Researcher: The target is a HicA family toxin from a Parcubacteria type II toxin-antitoxin system, possibly just one domain of it. Its sequence is: MPEEDKIQRKELWRSLNNVRQGDWEKAGKRLGLDVFRYYGKGDHYVIRDPAYPDPSDYRGLITTVDKALNKISNQKIFKQILNCGIPEDNIWRALKMLK

The starting antibody Fv is: VH: DVQLQESGPSLVKPSQTLSLTCSVTGDVFFIFIMSWIRKFPGNRLEYMGYVRFKGRTFYNPSLKSRISITRDTSKNQYYLDLNSVTTEDTATYYCANPHEGYWGQGTLVTVSA VL: DIVLTQSPATLSVTPGNSVSLSCRASQSVKELLHWYQQKSHESPRLLIKYASERLSGIPSRFSGSGSGTDFTLSINSVETEDFGMYFCQQSNSLPYTFGGGTKLEIK

In silico complex, binder last:
């Protein structure tokens, strides 16, 4: 990866404080993942592996996306999606943060 | 939008291997999972299996060890191989991303001596 | 395998009238039941996910209900474009299975 690209990725990582719950919902769908919304106390979305379509199947859980997000929580969500093996730049593009 | 298109022979002889290609074109962002589904004469649908982007597969036990589903990420292509076909394998074959509701147009494969 | 039984096999209706299509599962599939439409020479089109969640772009005259083993697809005020085959599909257990279909035809 060229040095300029490494600097850009660091800057994107620092700007994750701007990502909201709806951005993750759209990103999950763009990545072909299952996205479920749960209403009630602390409304949230669950992003799941479509190979496990049963929402109660623990093997399909990738991450939860709470309504109140900050940089640290967004970085955690990003890492959890990355950990299922999706290429990093596809996640940035799904967030509309990279061309 | 995303377009899926099946291609391959329309006629296969018994005992041969049926090989189909699913080509993905259009505004494709990322495909996490691709499935193969077939429709028999008489409108019976059968889920054949899937391949995930990391290569892990599921195969319907009804197809035992006859089925193989693979992919080539550099070409945005997915493949179905079905070995040792009989006339009972005559069907319209679809590739599909059922999570997103995308289906190919389907290709009829006839197995006949 | 989970067997899905659709009834009736054929449903004749005059446009403007409402219909209900039944899908019964041989064991509980919770809410993991989905509905497809397939017209002649076309690919299946996903209408309803998870028993009742209508996909974007699907007309509001389509609705789904049920859980467990008994499911219904309802079409209020059938339009001529609605004629064709309808299939239910379960995703509770692999392999996923489909119902035998209901043909919706003009009376």
């Amino acid at each position: 990866m060229p040095e300029e690209d490494k600097i850009q990725r660091k800057e994107l990582w620092r700007s994750l404080n701007n990502v909201r719950q709806g951005d993750w919902e759209k990103a999950g769908k763009r990545l072909g993942l299952d996205v479920f919304r749960y209403y009630g106390k602390g409304d949230h979305y669950v992003i799941r592996d479509p190979a496990y379509p049963d929402p109660s199947d623990y093997r399909g859980l990738i991450t939860t996306v709470d309504k109140a997000l900050n940089k640290i929580s967004n970085q955690k969500i990003f890492k959890q999606i990355l950990n299922c093996g999706i290429p990093e730049d596809n996640i940035w593009r799904a967030l509309k943060m990279l061309k | 939008d995303v377009q899926l298109q099946e291609s391959g022979p329309s006629l296969v002889k018994p005992s041969q291997t049926l090989s189909l290609t699913c080509s993905v074109t259009g505004d494709v962002f990322f495909i996490f999972i691709m499935s193969w589904i077939r429709k028999f004469p008489g409108n019976r649908l059968e889920y054949m299996g899937y391949v995930r982007f990391k290569g892990r597969t599921f195969y319907n036990p009804s197809l035992k060890s006859r089925i193989s589903i693979t992919r080539d990420t550099s070409k945005n292509q997915y493949y179905l191989d079905l070995n040792s076909v009989t006339t009972e394998d005559t069907a319209t074959y679809y590739c599909a991303n059922p999570h997103e509701g995308y289906w190919g147009q389907g290709t009829l494969v006839t197995v006949s001596a | 395998d989970i067997v899905l039984t659709q009834s009736p096999a054929t449903l004749s209706v005059t446009p403007g009238n409402s219909v209900s299509l039944s899908c019964r599962a041989s064991q509980s599939v919770k809410e993991l039941l989905h509905w497809y439409q397939q017209k002649s020479h076309e690919s299946p089109r996903l209408l309803i996910k998870y028993a009742s969640e209508r996909l974007s772009g699907i007309p509001s005259r389509f609705s789904g209900s049920g859980s467990g083993t008994d499911f219904t697809l309802s079409i209020n005020s059938v339009e001529t474009e609605d004629f064709g085959m309808y299939f239910c599909q379960q995703s509770n257990s692999l392999p996923y299975t489909f119902g035998g279909g209901t043909k919706l035809e003009i009376k």

How does it sit?

Modeller: Every structure and outcome here is predicted, and none is measured. Numbering is sequential along each chain; H: and L: mark heavy and light, and unprefixed residues are the target's.

In CDR-H1, H:Phe29 and H:Phe30 rest against helix residues including Arg30, Leu31 and Asn90, while H:Phe32 lies among Leu33, Pro50 and Ile86. H:Arg52 forms a salt bridge with Asp49, and H:His99 hydrogen-bonds to Asp34. The light chain covers Phe36 and the loop from Pro53 to Pro55.

Researcher: Would H:F30K with H:Y50D hurt the binder's grip?

Modeller: Yes, predicted binding is far weaker, with no reliable pose. H:Phe30 sits against Leu31, Ile86 and Pro87, and H:Tyr50 against Ala51. Charges probably suit these nonpolar surfaces poorly, though neither substitution is tested alone.

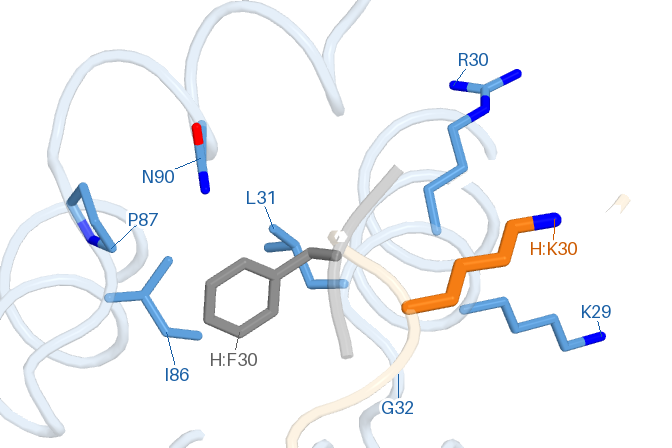
H:F30K overlaid on the earlier pose near Leu31, Ile86 and Pro87, with the old side chain gray, the new one orange and target residues blue. Each close-up shows one of several predicted models, with close polar atoms joined by dashes; the description keeps to bonds found in a majority of the models.

Researcher: What is the net effect of H:Y50T, L:Y50I and L:N92R?

Modeller: A large predicted loss, and the pose is uncertain. The tyrosines lie against Ala51 and Phe36 respectively, while L:Asn92 only grazes Asp54. Shorter, branched side chains may fail to replace those rings.

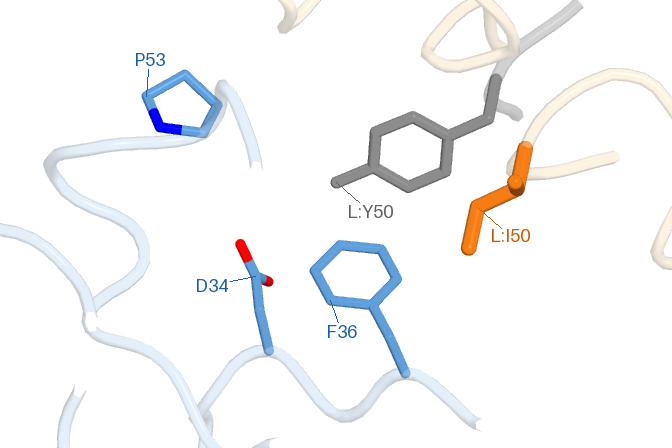
L:Y50I beside Asp34, Phe36 and Pro53.

Researcher: Is H:H99T an improvement?

Modeller: Yes, a predicted improvement, and it is carried forward. Threonine keeps histidine's hydrogen bond to Asp34 and its packing along Gly32 to Asp34, but bonds to the backbone of Gly32 instead of Leu33. A compact hydroxyl side chain may fit this stretch more easily.

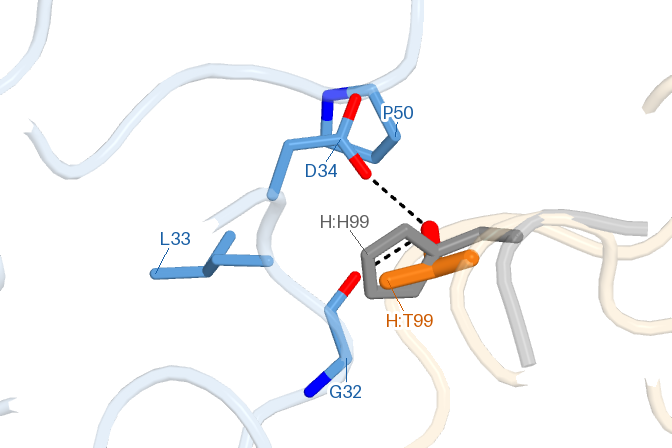
H:H99T with Gly32, Leu33 and Asp34.

Researcher: Should I expect H:K54R to leave binding intact?

Modeller: No, the prediction is worse, so lysine stays. Either residue only brushes Cys84 and Gly85, and elsewhere H:Phe29 loses contact with Lys96. The local contacts don't explain the decline.

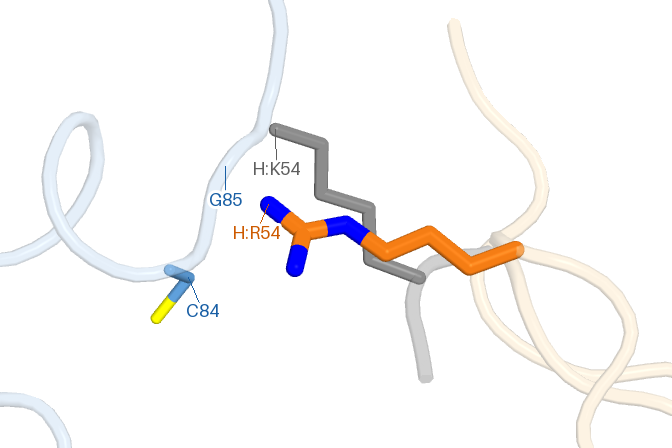
H:K54R near Cys84 and Gly85.

Researcher: Would H:F29Y, H:F32L and L:Y50V weaken the grip?

Modeller: Yes, severely in the prediction, leaving no trustworthy pose. H:Phe29 lies against Arg93 and Ala94, H:Phe32 nestles between Leu33, Pro50 and Ile86, and L:Tyr50 covers Phe36 while bonding to the Pro53 backbone. Leucine and valine plausibly leave gaps, and valine cannot make that bond.

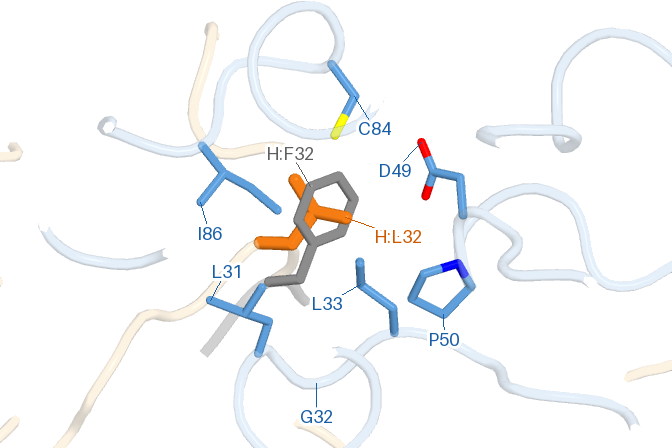
H:F32L among Leu33, Asp49, Pro50 and Ile86.

Researcher: What is the net effect of H:F29Y with H:F32Y?

Modeller: A predicted gain, and both are kept. The rings retain their packing and add hydrogen bonds, H:Tyr29 to Lys96 and H:Tyr32 to Asp49, although H:Arg56 loses its bond to Tyr52. I can't divide the credit, but this suggests the previous loss came from H:F32L, L:Y50V or both.

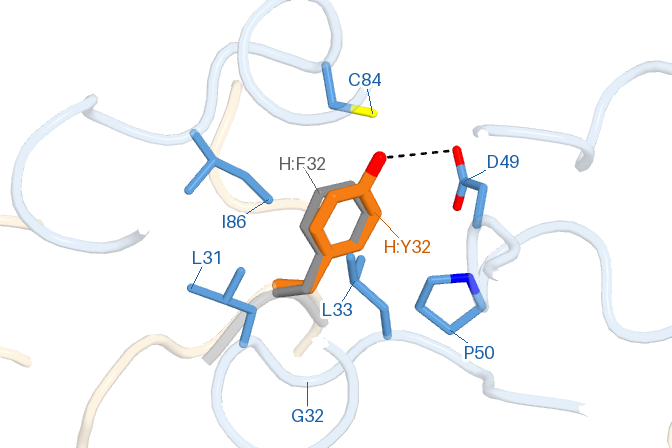
H:F32Y among Leu33, Asp49, Pro50 and Ile86.

Researcher: Do H:I33L, H:E100N and L:N92L improve on the best design so far?

Modeller: Yes, the predicted improvement is large, and all three carry forward. H:Leu33 covers Pro50 and Ala51 as isoleucine did, and L:Leu92 still only skims Asp54. Where glutamate hardly reached Lys29, H:Asn100 packs against it and bonds to the Leu33 backbone.

The contacts around CDR-H1 also shift. H:Asp27 pairs with Lys96, and H:Val2 and H:Val28 meet Arg30, while H:Tyr29 gives up Arg30 and its hydrogen bonds. A neutral amide may suit the target's backbone better than a carboxylate, but no substitution is isolated.

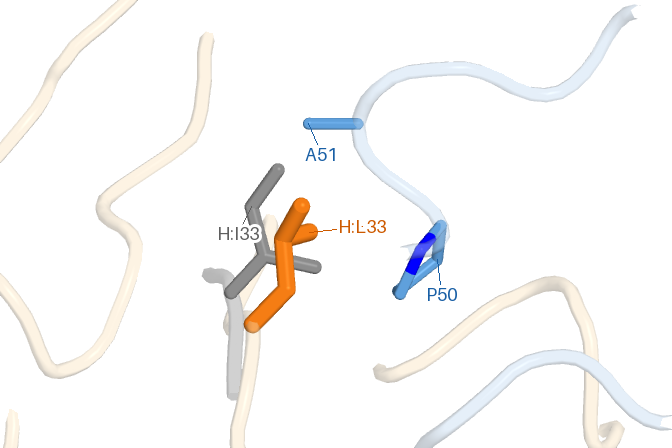
H:I33L against Pro50 and Ala51.

Researcher: Does L:L92W leave binding intact or change it?

Modeller: Predicted binding is about the same, so leucine stays. Tryptophan reaches Asp54 more fully, but a large ring against a charged residue apparently adds little.

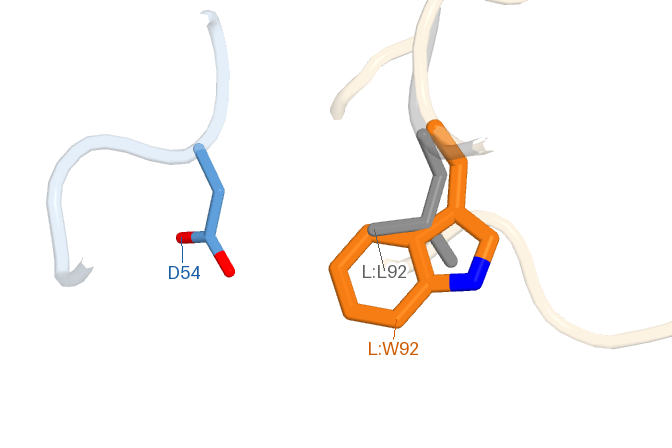
L:L92W beside Asp54.

Researcher: Would H:Y50I with L:L32H hurt?

Modeller: Yes, predicted binding drops sharply, and no pose is dependable. L:Leu32 rests on Pro53 and Asp54, where a polar ring may fit poorly. H:Tyr50 now scarcely meets Ala51, yet every variant replacing it has fared badly. It might support the binder's own loops, though it never changes alone.

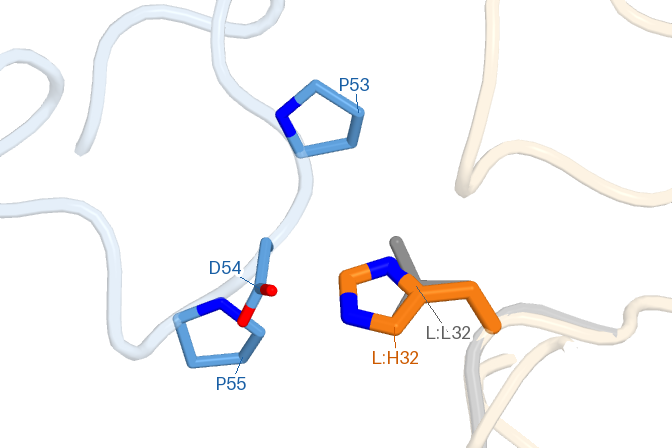
L:L32H overlaid on the earlier pose, with Pro53, Asp54 and Pro55.

Researcher: What is the net effect of H:V28R, H:N97H and L:K30N?

Modeller: A large predicted loss. H:Val28 packs against Arg30 and Ala94, whereas arginine lies by Arg93 and Lys96, among like charges. H:His97 lacks asparagine's bond to the Gly32 backbone. The salt bridges from L:Lys30 to Asp54 and H:Asp27 to Lys96 both vanish. New backbone bonds from H:Phe30 seem not to compensate.

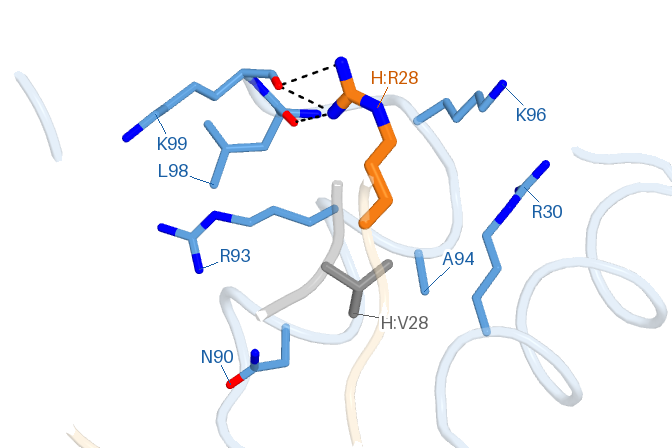
H:V28R near Arg30, Arg93, Ala94 and Lys96.

Researcher: Is L:Y96F an improvement?

Modeller: No, it is predicted to be on par, and tyrosine stays. Phenylalanine settles against Pro53, which tyrosine only grazes, and H:Tyr50 gains a bond to the Ala51 backbone, but H:Thr99 loses Asp34. The changes may cancel, and the hydroxyl looks dispensable.

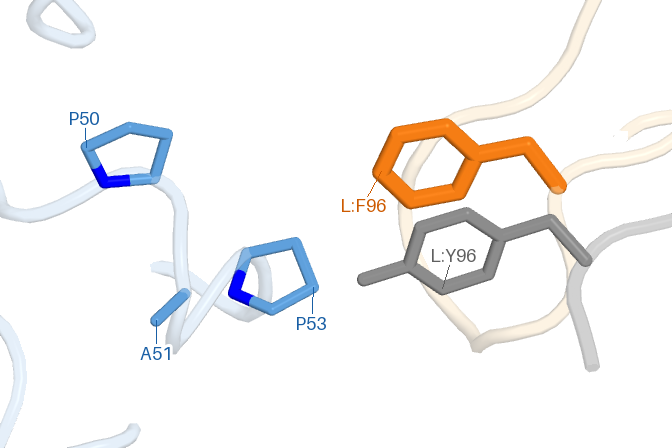
L:Y96F near Pro50, Ala51 and Pro53.

Researcher: Should I expect H:Y32W to leave binding intact?

Modeller: No, the prediction is far worse. Tryptophan keeps the same packing partners and a hydrogen bond to Asp49, but the backbone bond to Leu31 disappears. I infer that the larger ring displaces the main chain in a site sized for tyrosine or phenylalanine.

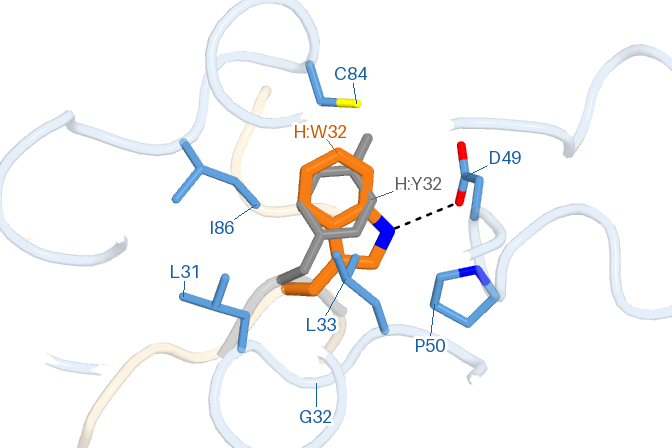
H:Y32W among Leu31, Leu33, Asp49, Pro50 and Ile86.

Researcher: Would H:R52K with H:Y102Q hurt the grip?

Modeller: Yes, predicted binding weakens. Lysine keeps the salt bridge to Asp49. Glutamine, however, loses tyrosine's packing against Lys29 and its bond to that residue's backbone. H:Thr99 also loses its bond to Asp34.

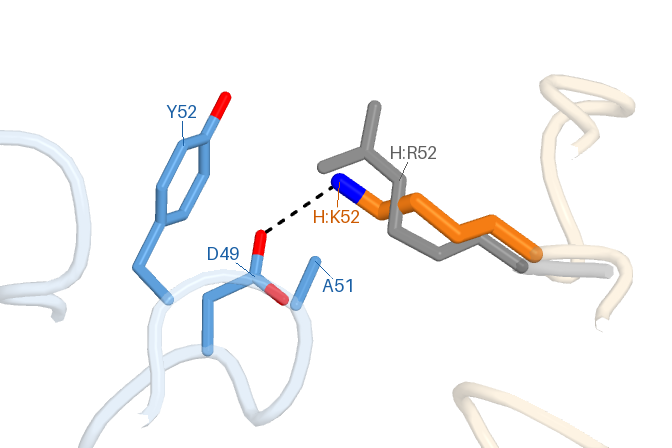
H:R52K with Asp49, Ala51 and Tyr52.

Researcher: What is the net effect of H:R52K alone?

Modeller: Essentially none is predicted, so arginine stays. The salt bridge survives, though packing against Ala51 goes. Either positive side chain seems to serve, which points to H:Y102Q as the likely cause of the previous loss.

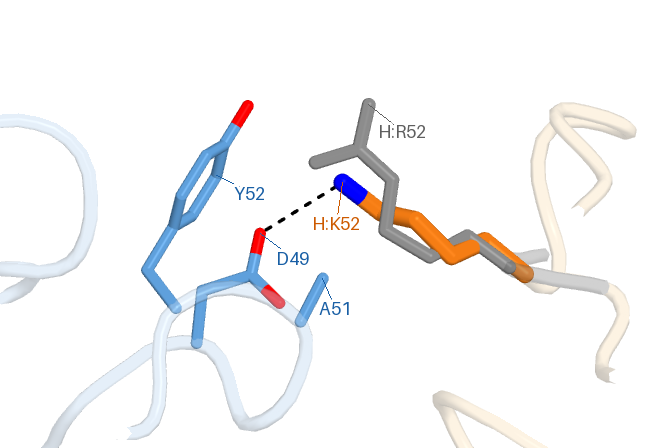
H:R52K as a single substitution, with Asp49, Ala51 and Tyr52.

Researcher: Are H:D27E, H:L33G and L:Y50D together an improvement?

Modeller: No, they are a large predicted step backward. None of the new residues holds a stable contact. The Lys96 salt bridge goes, as does the cover over Pro50 and Ala51. So do the tyrosine's packing against Phe36 and Pro55 and its bonds to Asp34 and Pro53. Aspartate there may also be repelled by Asp34.

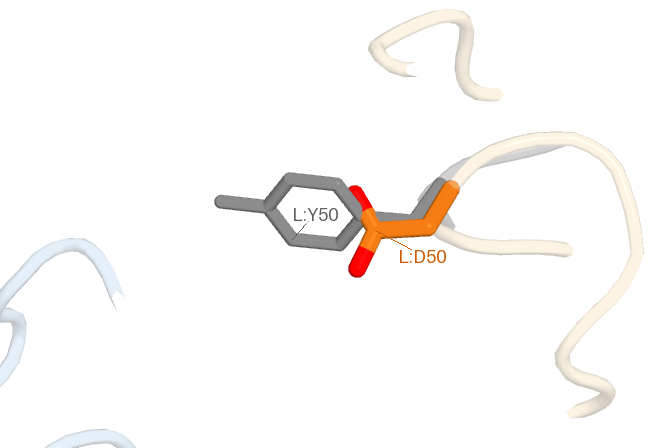
L:Y50D, with the old binder overlaid on the new pose and no target residue near enough to draw.

Researcher: Do H:R56Y and H:Y102Q leave binding intact?

Modeller: No, predicted binding is much worse. Neither new residue stays in touch with the target, so the bond from H:Arg56 to Tyr52 and the hold of H:Tyr102 on Lys29 are lost. The drop exceeds that of the other H:Y102Q variant, suggesting H:R56Y adds a cost.

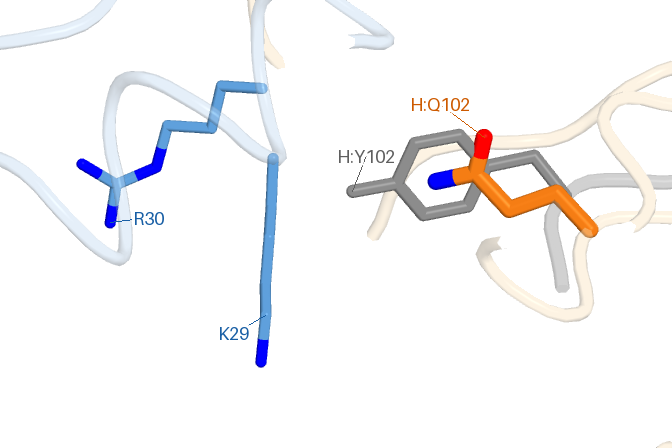
H:Y102Q near Lys29 and Arg30.

Researcher: Would H:F53Y, H:T99F and H:N100R hurt?

Modeller: Yes, predicted binding is far weaker. H:Tyr53 keeps Pro87 and adds Gly85, and H:Arg100 retains asparagine's contacts, though it puts a positive charge beside Lys29. H:Phe99 cannot hydrogen-bond to Asp34 and meets Pro53 instead, while H:Val2 and H:Val28 leave Arg30. Bulk at H:99 is a plausible but unisolated cause.

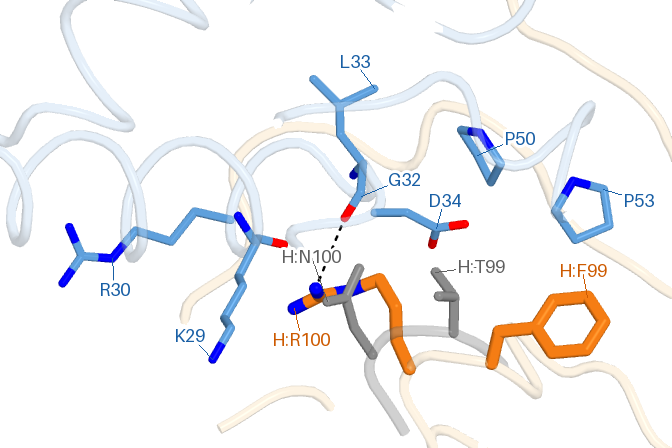
H:N100R and H:T99F with Lys29, Leu33, Asp34 and Pro53.

Researcher: Which design is best overall?

Modeller: The one carrying H:F29Y, H:F32Y, H:I33L, H:H99T, H:E100N and L:N92L. It is predicted to bind far better than the start, with a confidently modelled interface. Its sequence is: VH: DVQLQESGPSLVKPSQTLSLTCSVTGDVYFIYLMSWIRKFPGNRLEYMGYVRFKGRTFYNPSLKSRISITRDTSKNQYYLDLNSVTTEDTATYYCANPTNGYWGQGTLVTVSA VL: DIVLTQSPATLSVTPGNSVSLSCRASQSVKELLHWYQQKSHESPRLLIKYASERLSGIPSRFSGSGSGTDFTLSINSVETEDFGMYFCQQSLSLPYTFGGGTKLEIK

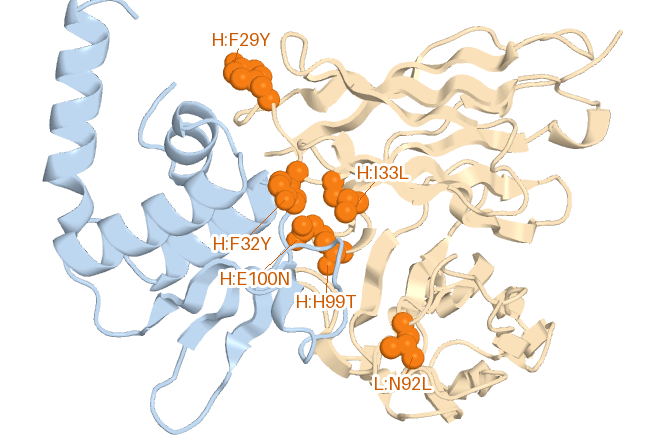
The final complex, with the target pale blue, the binder pale orange and side chains that differ from the start as orange spheres.

Researcher: What does this target want from a binder?

Modeller: The predictions favor hydrophobic packing edged with well-placed polar groups. They favor phenylalanine at H:30 against Leu31, Ile86 and Pro87, tyrosine at H:32 reaching Asp49, and leucines at H:33 and L:32 over Pro50 and Pro53. Along Lys29 to Asp34, they favor small neutral hydrogen-bonding residues at H:97, H:99 and H:100, flanked by H:Tyr102 and L:Tyr50.

Opposite charges complete the modelled interface: H:Asp27 with Lys96, L:Lys30 with Asp54, and arginine or lysine at H:52 with Asp49. L:92 and L:96 tolerate the substitutions tried.

The clearest things to avoid are tryptophan at H:32, arginine at H:54 and probably glutamine at H:102. On the weaker evidence of combined substitutions, the predictions also discourage replacing H:Tyr50, L:Tyr50 or H:Arg56, putting phenylalanine at H:99, and placing charges against nonpolar patches or like charges.